The target was the SprT-like domain-containing protein from Candidatus Giovannonibacteria.

Target sequence: MSGDRLLDDMFKVLVEVLRKEIRAIYLKKDLRYPDKYRRALDGLLIEDDAAIYLNKPKHGSEHPLILSSLIHELLHRALGRSSEWEIRSLEKSLFDRRTGFTNEQKRYFAKYIPKHTVKYGPNLDMKGSK

Starting minibinder: MSEKTEEIRLAMLIRSIPYDLEELIEEEADLEELKELFKNFKKLVKEGKKVVISEEDKEFILKNAKKYGLDYEEIKKVLEEN

Modelled complex:
Amino acid sequence: MSGDRLLDDMFKVLVEVLRKEIRAIYLKKDLRYPDKYRRALDGLLIEDDAAIYLNKPKHGSEHPLILSSLIHELLHRALGRSSEWEIRSLEKSLFDRRTGFTNEQKRYFAKYIPKHTVKYGPNLDMKGSK
Amino acid sequence: MSEKTEEIRLAMLIRSIPYDLEELIEEEADLEELKELFKNFKKLVKEGKKVVISEEDKEFILKNAKKYGLDYEEIKKVLEEN
């Protein structure tokens, strides 16, 4: 608990989404839209599969960006009618060094970032939600 | 989305506005970015009538709406109705 009730309430909302609604999280090099234009992305939520794809930066020095991208996608799932502007504002607020999530709260989500990238496509885990 | 989750969303978004505004000012953001912020603020306050905004935050927001010429009278009206 951070002593900030609003932050802690948002933390609980995102944890519930992560644990109960998301089936898979994948890490990919050079993540792009799965369409013919292949526009670059930091993250992608595929609603029908309940799967999140996260972009691994080329140099690996951008681990906080991977975590921020995970939270961005969880916010989209949790707050479905929110605009992209609103999601970006919330993401920024949650990662503010002074007023955002605590290191403990961030570490909770960081545990769900895969260690290894996938090459050919997501392996949708059919064993159920873990 | 539950009613409680919606209240959390609105409260967090409205709470962030003064900080977002301060940051844009410090970065010397162009007028279009400031306009987008005030547009979204108006929408959020209309949706989040239950969310209390401190008098200090109201004054900061109004001061800058006037300074940049961005819908001062409409922002003032929306804040008075909140």
């Amino acid at each position: 608990m951070s002593g900030d009730r609003l932050l802690d309430d948002m933390f609980k909302v995102l944890v519930e989404v992560l644990r109960k609604e998301i089936r898979a999280i994948y890490l990919k090099k050079d993540l792009r839209y799965p369409d013919k234009y292949r526009r670059a992305l930091d993250g992608l939520l595929i609603e029908d599969d309940a799967a999140i794809y996260l972009n691994k930066p080329k140099h690996g020095s951008e681990h906080p960006l991977i975590l921020s991208s995970l939270i961005h996608e969880l916010l989209h799932r949790a707050l479905g009618r929110s605009s992209e502007w609103e999601i970006r504002s919330l993401e920024k607020s949650l990662f503010d060094r002074r007023t955002g999530f605590t290191n403990e709260q961030k570490r909770y989500f960081a545990k769900y970032i895969p260690k290894h990238t996938v090459k050919y496509g997501p392996n949708l885990d059919m064993k159920g939600s873990k | 989305m539950s009613e409680k989750t919606e209240e959390i969303r609105l409260a967090m978004l409205i709470r962030s506005i003064p900080y977002d505004l301060e940051e844009l000012i410090e970065e010397e953001a162009d007028l279009e970015e400031l306009k987008e912020l005030f547009k979204n603020f108006k929408k959020l306050v209309k949706e989040g009538k239950k969310v209390v905004i401190s008098e200090e935050d109201k004054e900061f927001i109004l001061k800058n709406a006037k300074k940049y010429g961005l819908d001062y009278e409409e922002i003032k009206k929306v804040l008075e109705e909140n």

Nothing was measured in a lab; every structure and outcome here was a computed prediction.

## Round 1

The replacement p.Ile17Asn changed a residue in binder helix 1 that only grazed target Trp85. With it, the predicted association deteriorated sharply. No reliable pose emerged, so contacts could not explain the drop, and the starting design remained the baseline.

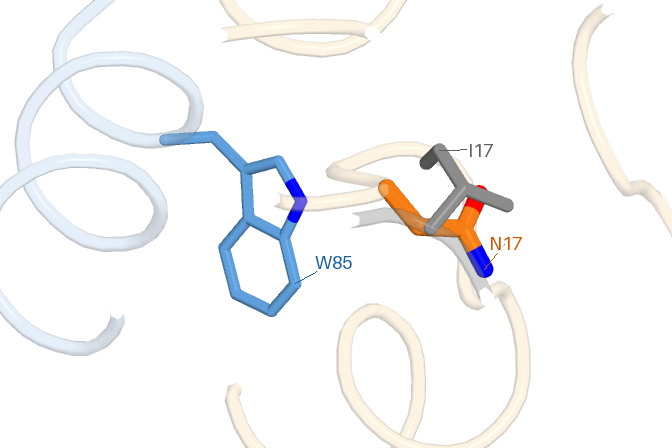
p.Ile17Asn beside target Trp85, with the old side chain gray, the new one orange and the target blue. Dashes in these pictures mark polar contacts in a single prediction; the discussion ignores those that don't recur across predictions.

## Round 2

Next came p.Glu26Lys in helix 1 and p.Val52Lys in a loop, neither site in steady contact with the target. Predicted binding improved, and both entered the baseline. Neither lysine made a lasting contact, leaving the gain unexplained and neither replacement individually credited.

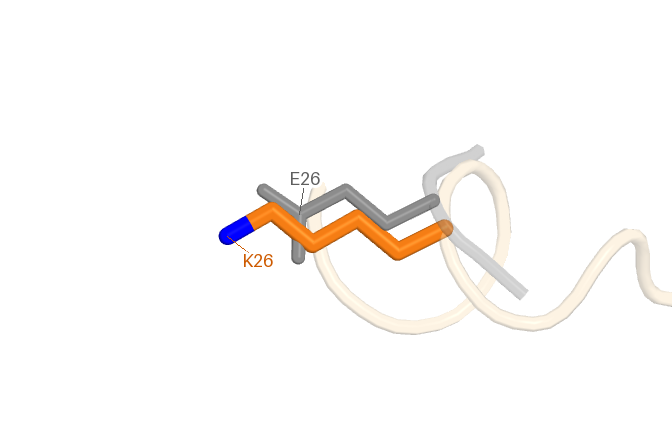
p.Glu26Lys, with no target residue near enough to draw.

## Round 3

The loop residue changed by p.Asp30Lys had no regular target partner. With lysine there, the binder was predicted to bind far less tightly. Lys30 settled against target Trp85, while binder Glu36, Leu37 and Asn40 all left it. That loss probably outweighed new contacts from binder Arg9 to target Ser82 and binder Tyr19 to target Ser93 and Asp96.

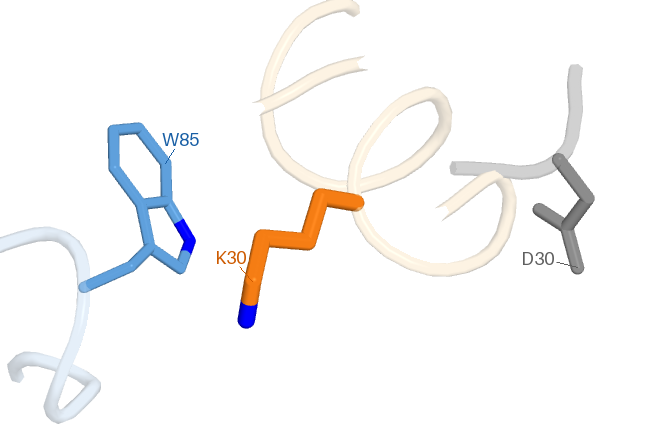
p.Asp30Lys and target Trp85, with the old binder overlaid on the new pose.

## Round 4

Next door, p.Ala29Glu changed another loop residue without steady target contact. Carrying it, the design was predicted to be a much weaker binder than the baseline. Glu29 found no partner, but binder Asp30 and Glu33 replaced Glu36 and Leu37 against target Trp85, and binder Ile8 lost target Leu6. This suggested a less favorable seating of the binder.

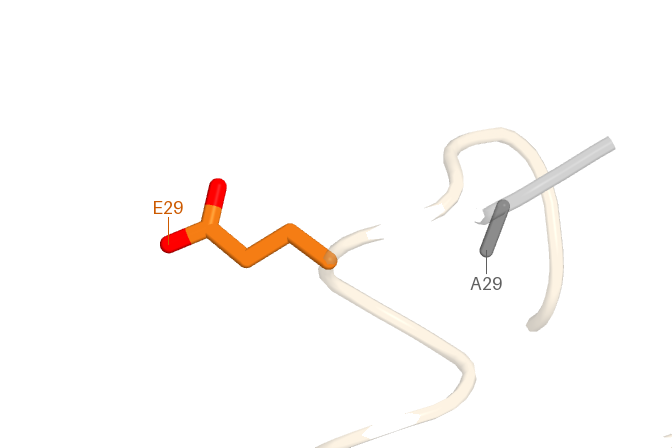
p.Ala29Glu, with the old binder overlaid on the new pose and no target residue within drawing range.

## Round 5

In helix 1, p.Thr5Leu replaced a threonine that brushed target Val13, Ala78 and Leu79. Next to the baseline, the variant was predicted to bind worse. Leu5 rested against target Val13 and Leu79, but binder Leu37 lost target Trp85. Extra bulk here may have disturbed packing farther along the interface.

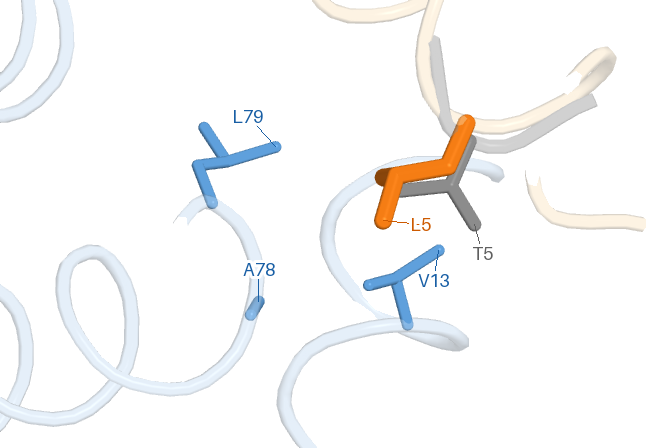
p.Thr5Leu with target Val13, Ala78 and Leu79.

## Round 6

The same lightly touching threonine was changed through p.Thr5Tyr, and computed affinity fell steeply. Tyr5 lay against target Val13 and Ala78 and hydrogen-bonded to target Glu16, while binder Met1 lost target Leu79 and binder Glu36 lost target Trp85. As with leucine, a larger side chain seemed to gain local contacts at the expense of others.

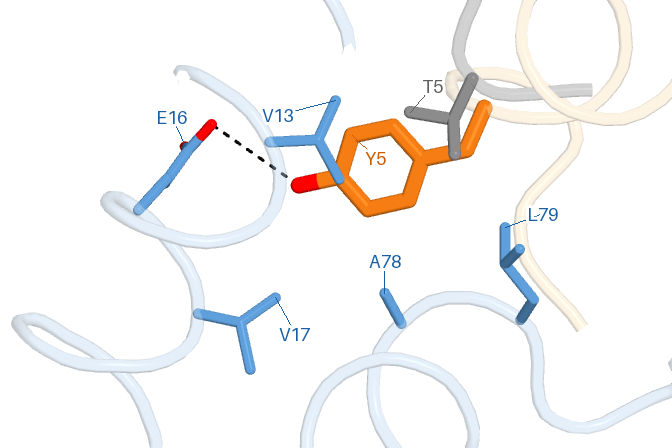
p.Thr5Tyr with target Val13, Glu16, Val17, Ala78 and Leu79.

## Round 7

In helix 2, p.Asn40Trp replaced an asparagine lying against target Trp85. The modelled association deteriorated greatly. Trp40 kept that contact and added packing and a hydrogen bond with target Glu86. Binder Arg9 and Met12 also gained contacts, but binder Glu36 came off target Trp85. The bulky indole may have upset how helix 2 met that ring.

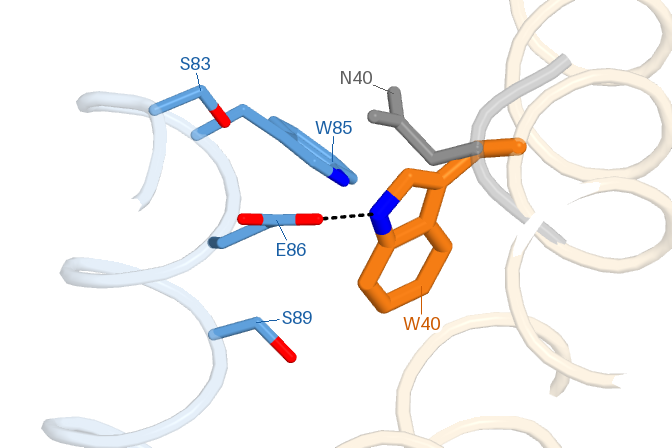
p.Asn40Trp with target Ser83, Trp85, Glu86 and Ser89.

## Round 8

This round paired p.Ser16Ala with p.Ile17Asn in helix 1. In the baseline, Ser16 hydrogen-bonded to target Ser89 and Ile17 leaned on target Trp85. Predicted binding worsened severely, and no dependable pose was found. Given round 1, the likelier cause was the polar asparagine, a poor substitute for isoleucine beside an aromatic ring.

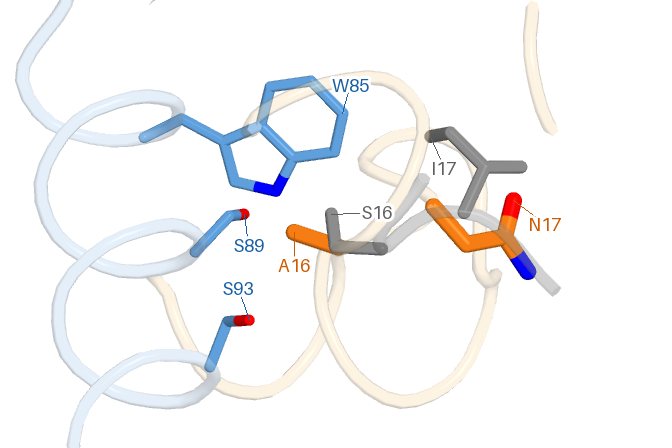
p.Ser16Ala and p.Ile17Asn with target Trp85, Ser89 and Ser93.

## Round 9

Here p.Ser16Ala removed the hydroxyl bonded to target Ser89, while p.Asp30Lys reversed the charge of an unengaged loop residue. The binder was predicted to hold the target much less tightly. Ala16 sat against target Ser89, and Lys30 again took target Trp85 as binder Glu36, Leu37 and Asn40 lost it. Despite gains elsewhere, this echoed round 3 and pointed to the lysine.

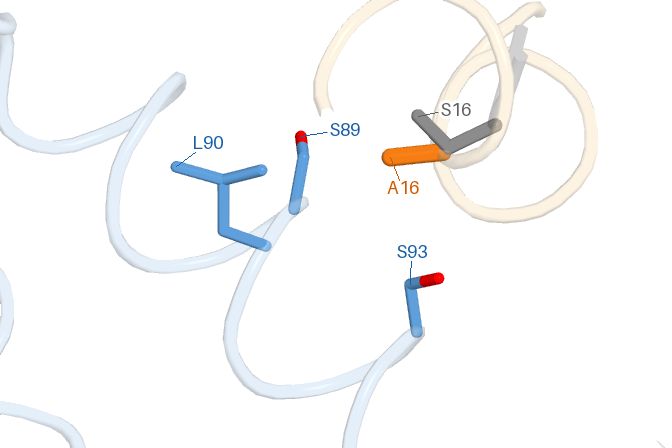
p.Ser16Ala with target Ser89, Leu90 and Ser93.

## Round 10

In helix 1, p.Met12Trp replaced a methionine nestled among target Leu6, Leu90 and Leu94. Carrying it, the design was expected to be a far weaker binder than the baseline. Trp12 additionally reached target Leu7, Met10 and Ser93, but binder Ile8 lost target Leu6 and binder Glu36 lost target Trp85. The rigid ring was probably too large for this hydrophobic patch.

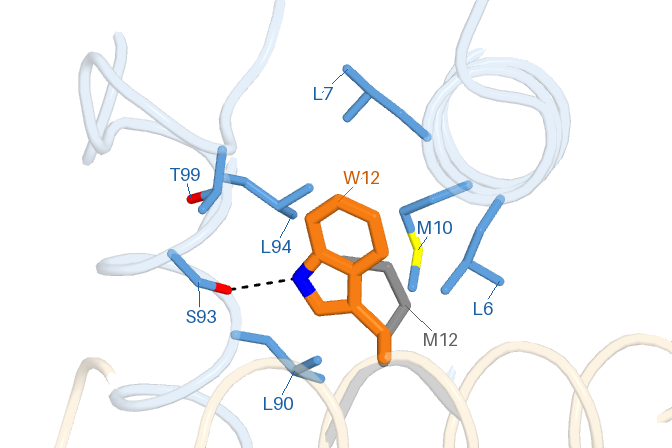
p.Met12Trp with target Leu6, Leu7, Met10, Leu90, Ser93, Leu94 and Thr99.

## Round 11

Helix 2 received p.Glu33Ala and p.Leu37Ile. Glu33 had no steady partner, whereas Leu37 touched target Trp85. Compared with the baseline, the variant was predicted to bind worse. Neither new residue held a target contact, and binder Glu36 also left Trp85, although binder Met1, Met12 and Tyr19 gained partners. Branched isoleucine may have reached the ring poorly, but neither replacement was tested alone.

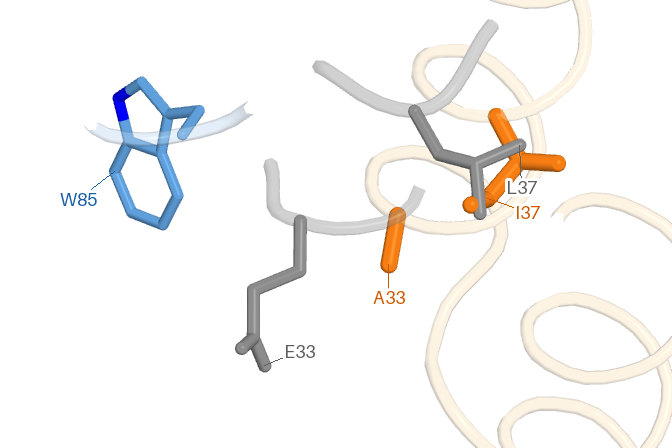
p.Leu37Ile and p.Glu33Ala with target Trp85.

## Round 12

Through p.Met12Leu, the binder was again modified where it met target Leu6, Leu90 and Leu94. Computed affinity held about steady, and the baseline kept methionine. Leu12 touched target Leu6, Met10 and Leu90, suggesting that a similarly sized hydrophobic side chain could serve where tryptophan had not.

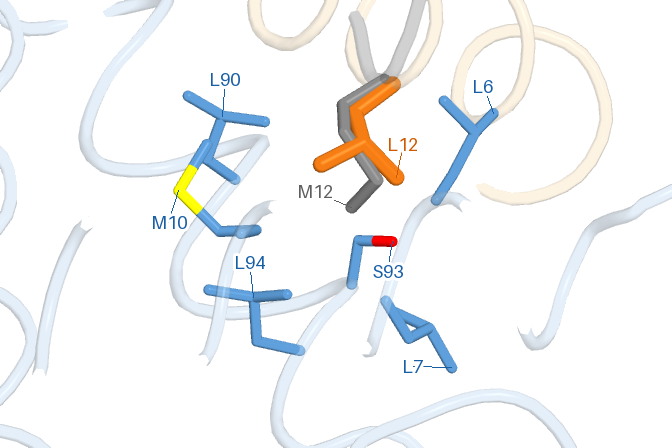
p.Met12Leu with target Leu6, Leu7, Met10, Leu90, Ser93 and Leu94.

## Round 13

Tried alone, p.Ser16Ala removed the hydrogen bond to target Ser89. The predicted association improved, and alanine joined the baseline. Ala16 only skimmed target Ser89 and Ser93, while binder Met1, Arg9 and Tyr19 gained contacts with target Arg81, Ser82 and Thr99, respectively. Alanine favors helices and may have let this one settle better, a benefit apparently overwhelmed in rounds 8 and 9.

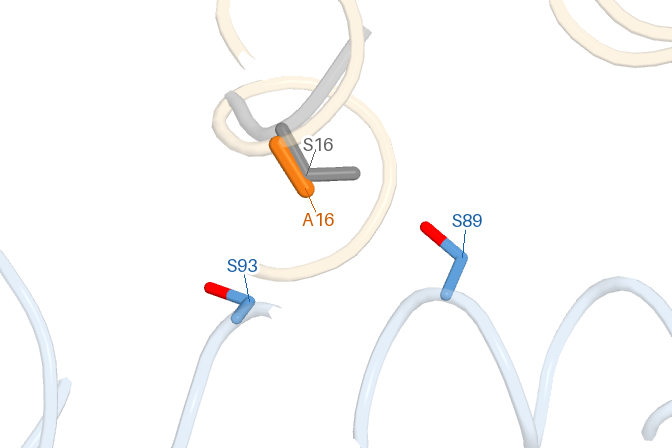
p.Ser16Ala with target Ser89 and Ser93.

## Round 14

In helix 1, p.Glu22Asp shortened a side chain that formed a salt bridge with target Arg98. Modelled binding worsened greatly. Asp22 had no stable partner, binder Tyr19 lost target Thr99, and binder Glu36 lost target Trp85. Aspartate kept the charge but, one methylene shorter, probably lacked the reach.

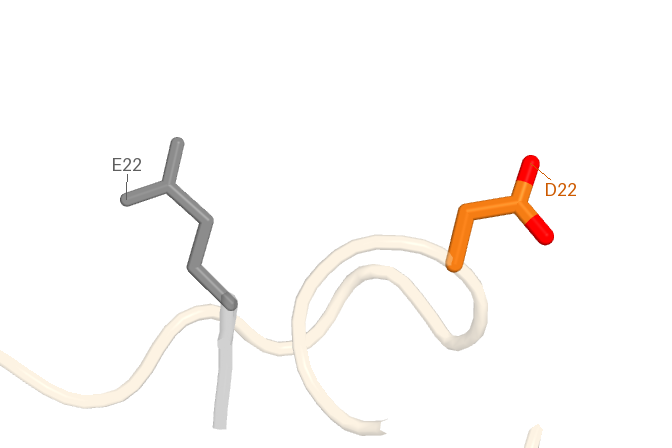
p.Glu22Asp, with the old binder overlaid on the new pose and no target residue close enough to show.

## Round 15

This round combined p.Glu22Asp, at the bridge to target Arg98, with p.Asn40Lys, against target Trp85. The binder was predicted to bind far less tightly. Lys40 still touched Trp85, but binder Ile17 and Glu36 did not, and the salt bridge vanished again. Aspartate alone had already caused a large drop, so the lysine's share remained unclear.

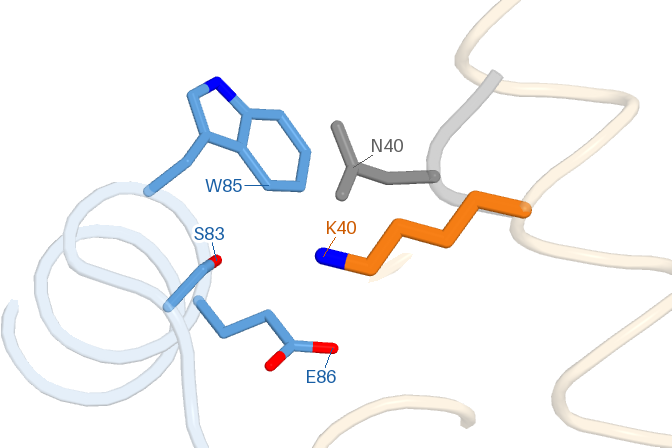
p.Asn40Lys with target Ser83, Trp85 and Glu86.

## Round 16

The pair p.Leu13Ser and p.Glu36Leu changed a helix 1 contact with target Glu86 and Leu90 and a helix 2 contact with target Trp85. Carrying both, the design was expected to be a much weaker binder than the baseline. Ser13 hydrogen-bonded to target Glu86 but lost the packing, Leu36 made no lasting contact, and binder Met1 left target Arg81. Lost packing at either site could have been responsible.

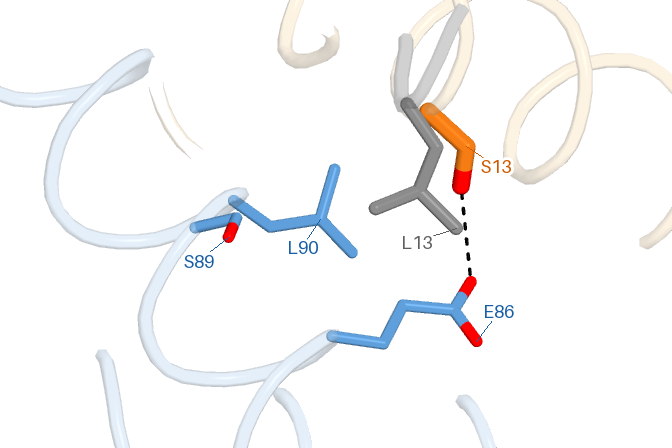
p.Leu13Ser with target Glu86, Ser89 and Leu90.

## The resulting design

The best design, from round 13, carried p.Ser16Ala, p.Glu26Lys and p.Val52Lys. It was predicted to bind better than the start, with a confidently modelled interface.

Final sequence: MSEKTEEIRLAMLIRAIPYDLEELIKEEADLEELKELFKNFKKLVKEGKKVKISEEDKEFILKNAKKYGLDYEEIKKVLEEN

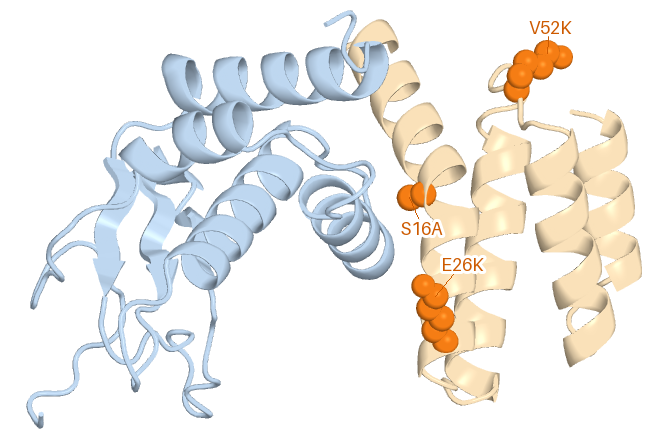
The final complex, with the target pale blue, the binder pale orange and the replaced side chains as orange spheres.

The predictions favored hydrophobic binder residues at Ile8, Ala11, Met12 and Leu13, covering target Leu6, Leu7, Met10 and Leu90, with methionine or leucine at position 12. Around them, binder Arg9, Arg15 and Glu22 formed salt bridges with target Glu86, Asp4 and Arg98, respectively, and binder Asp20 hydrogen-bonded to target Ser89. Of those polar positions, only 22 was varied, and it favored glutamate's length. Binder Met1 and Tyr19 added packing, and position 16 favored alanine over serine.

The predictions also favored keeping binder Ile17, Glu36, Leu37 and Asn40 around target Trp85, since most poorer variants lost part of that cluster. They argued against bulkier residues at binder position 5, tryptophan at 12 or 40, asparagine at 17, glutamate at 29 and lysine at 30, even where those added contacts.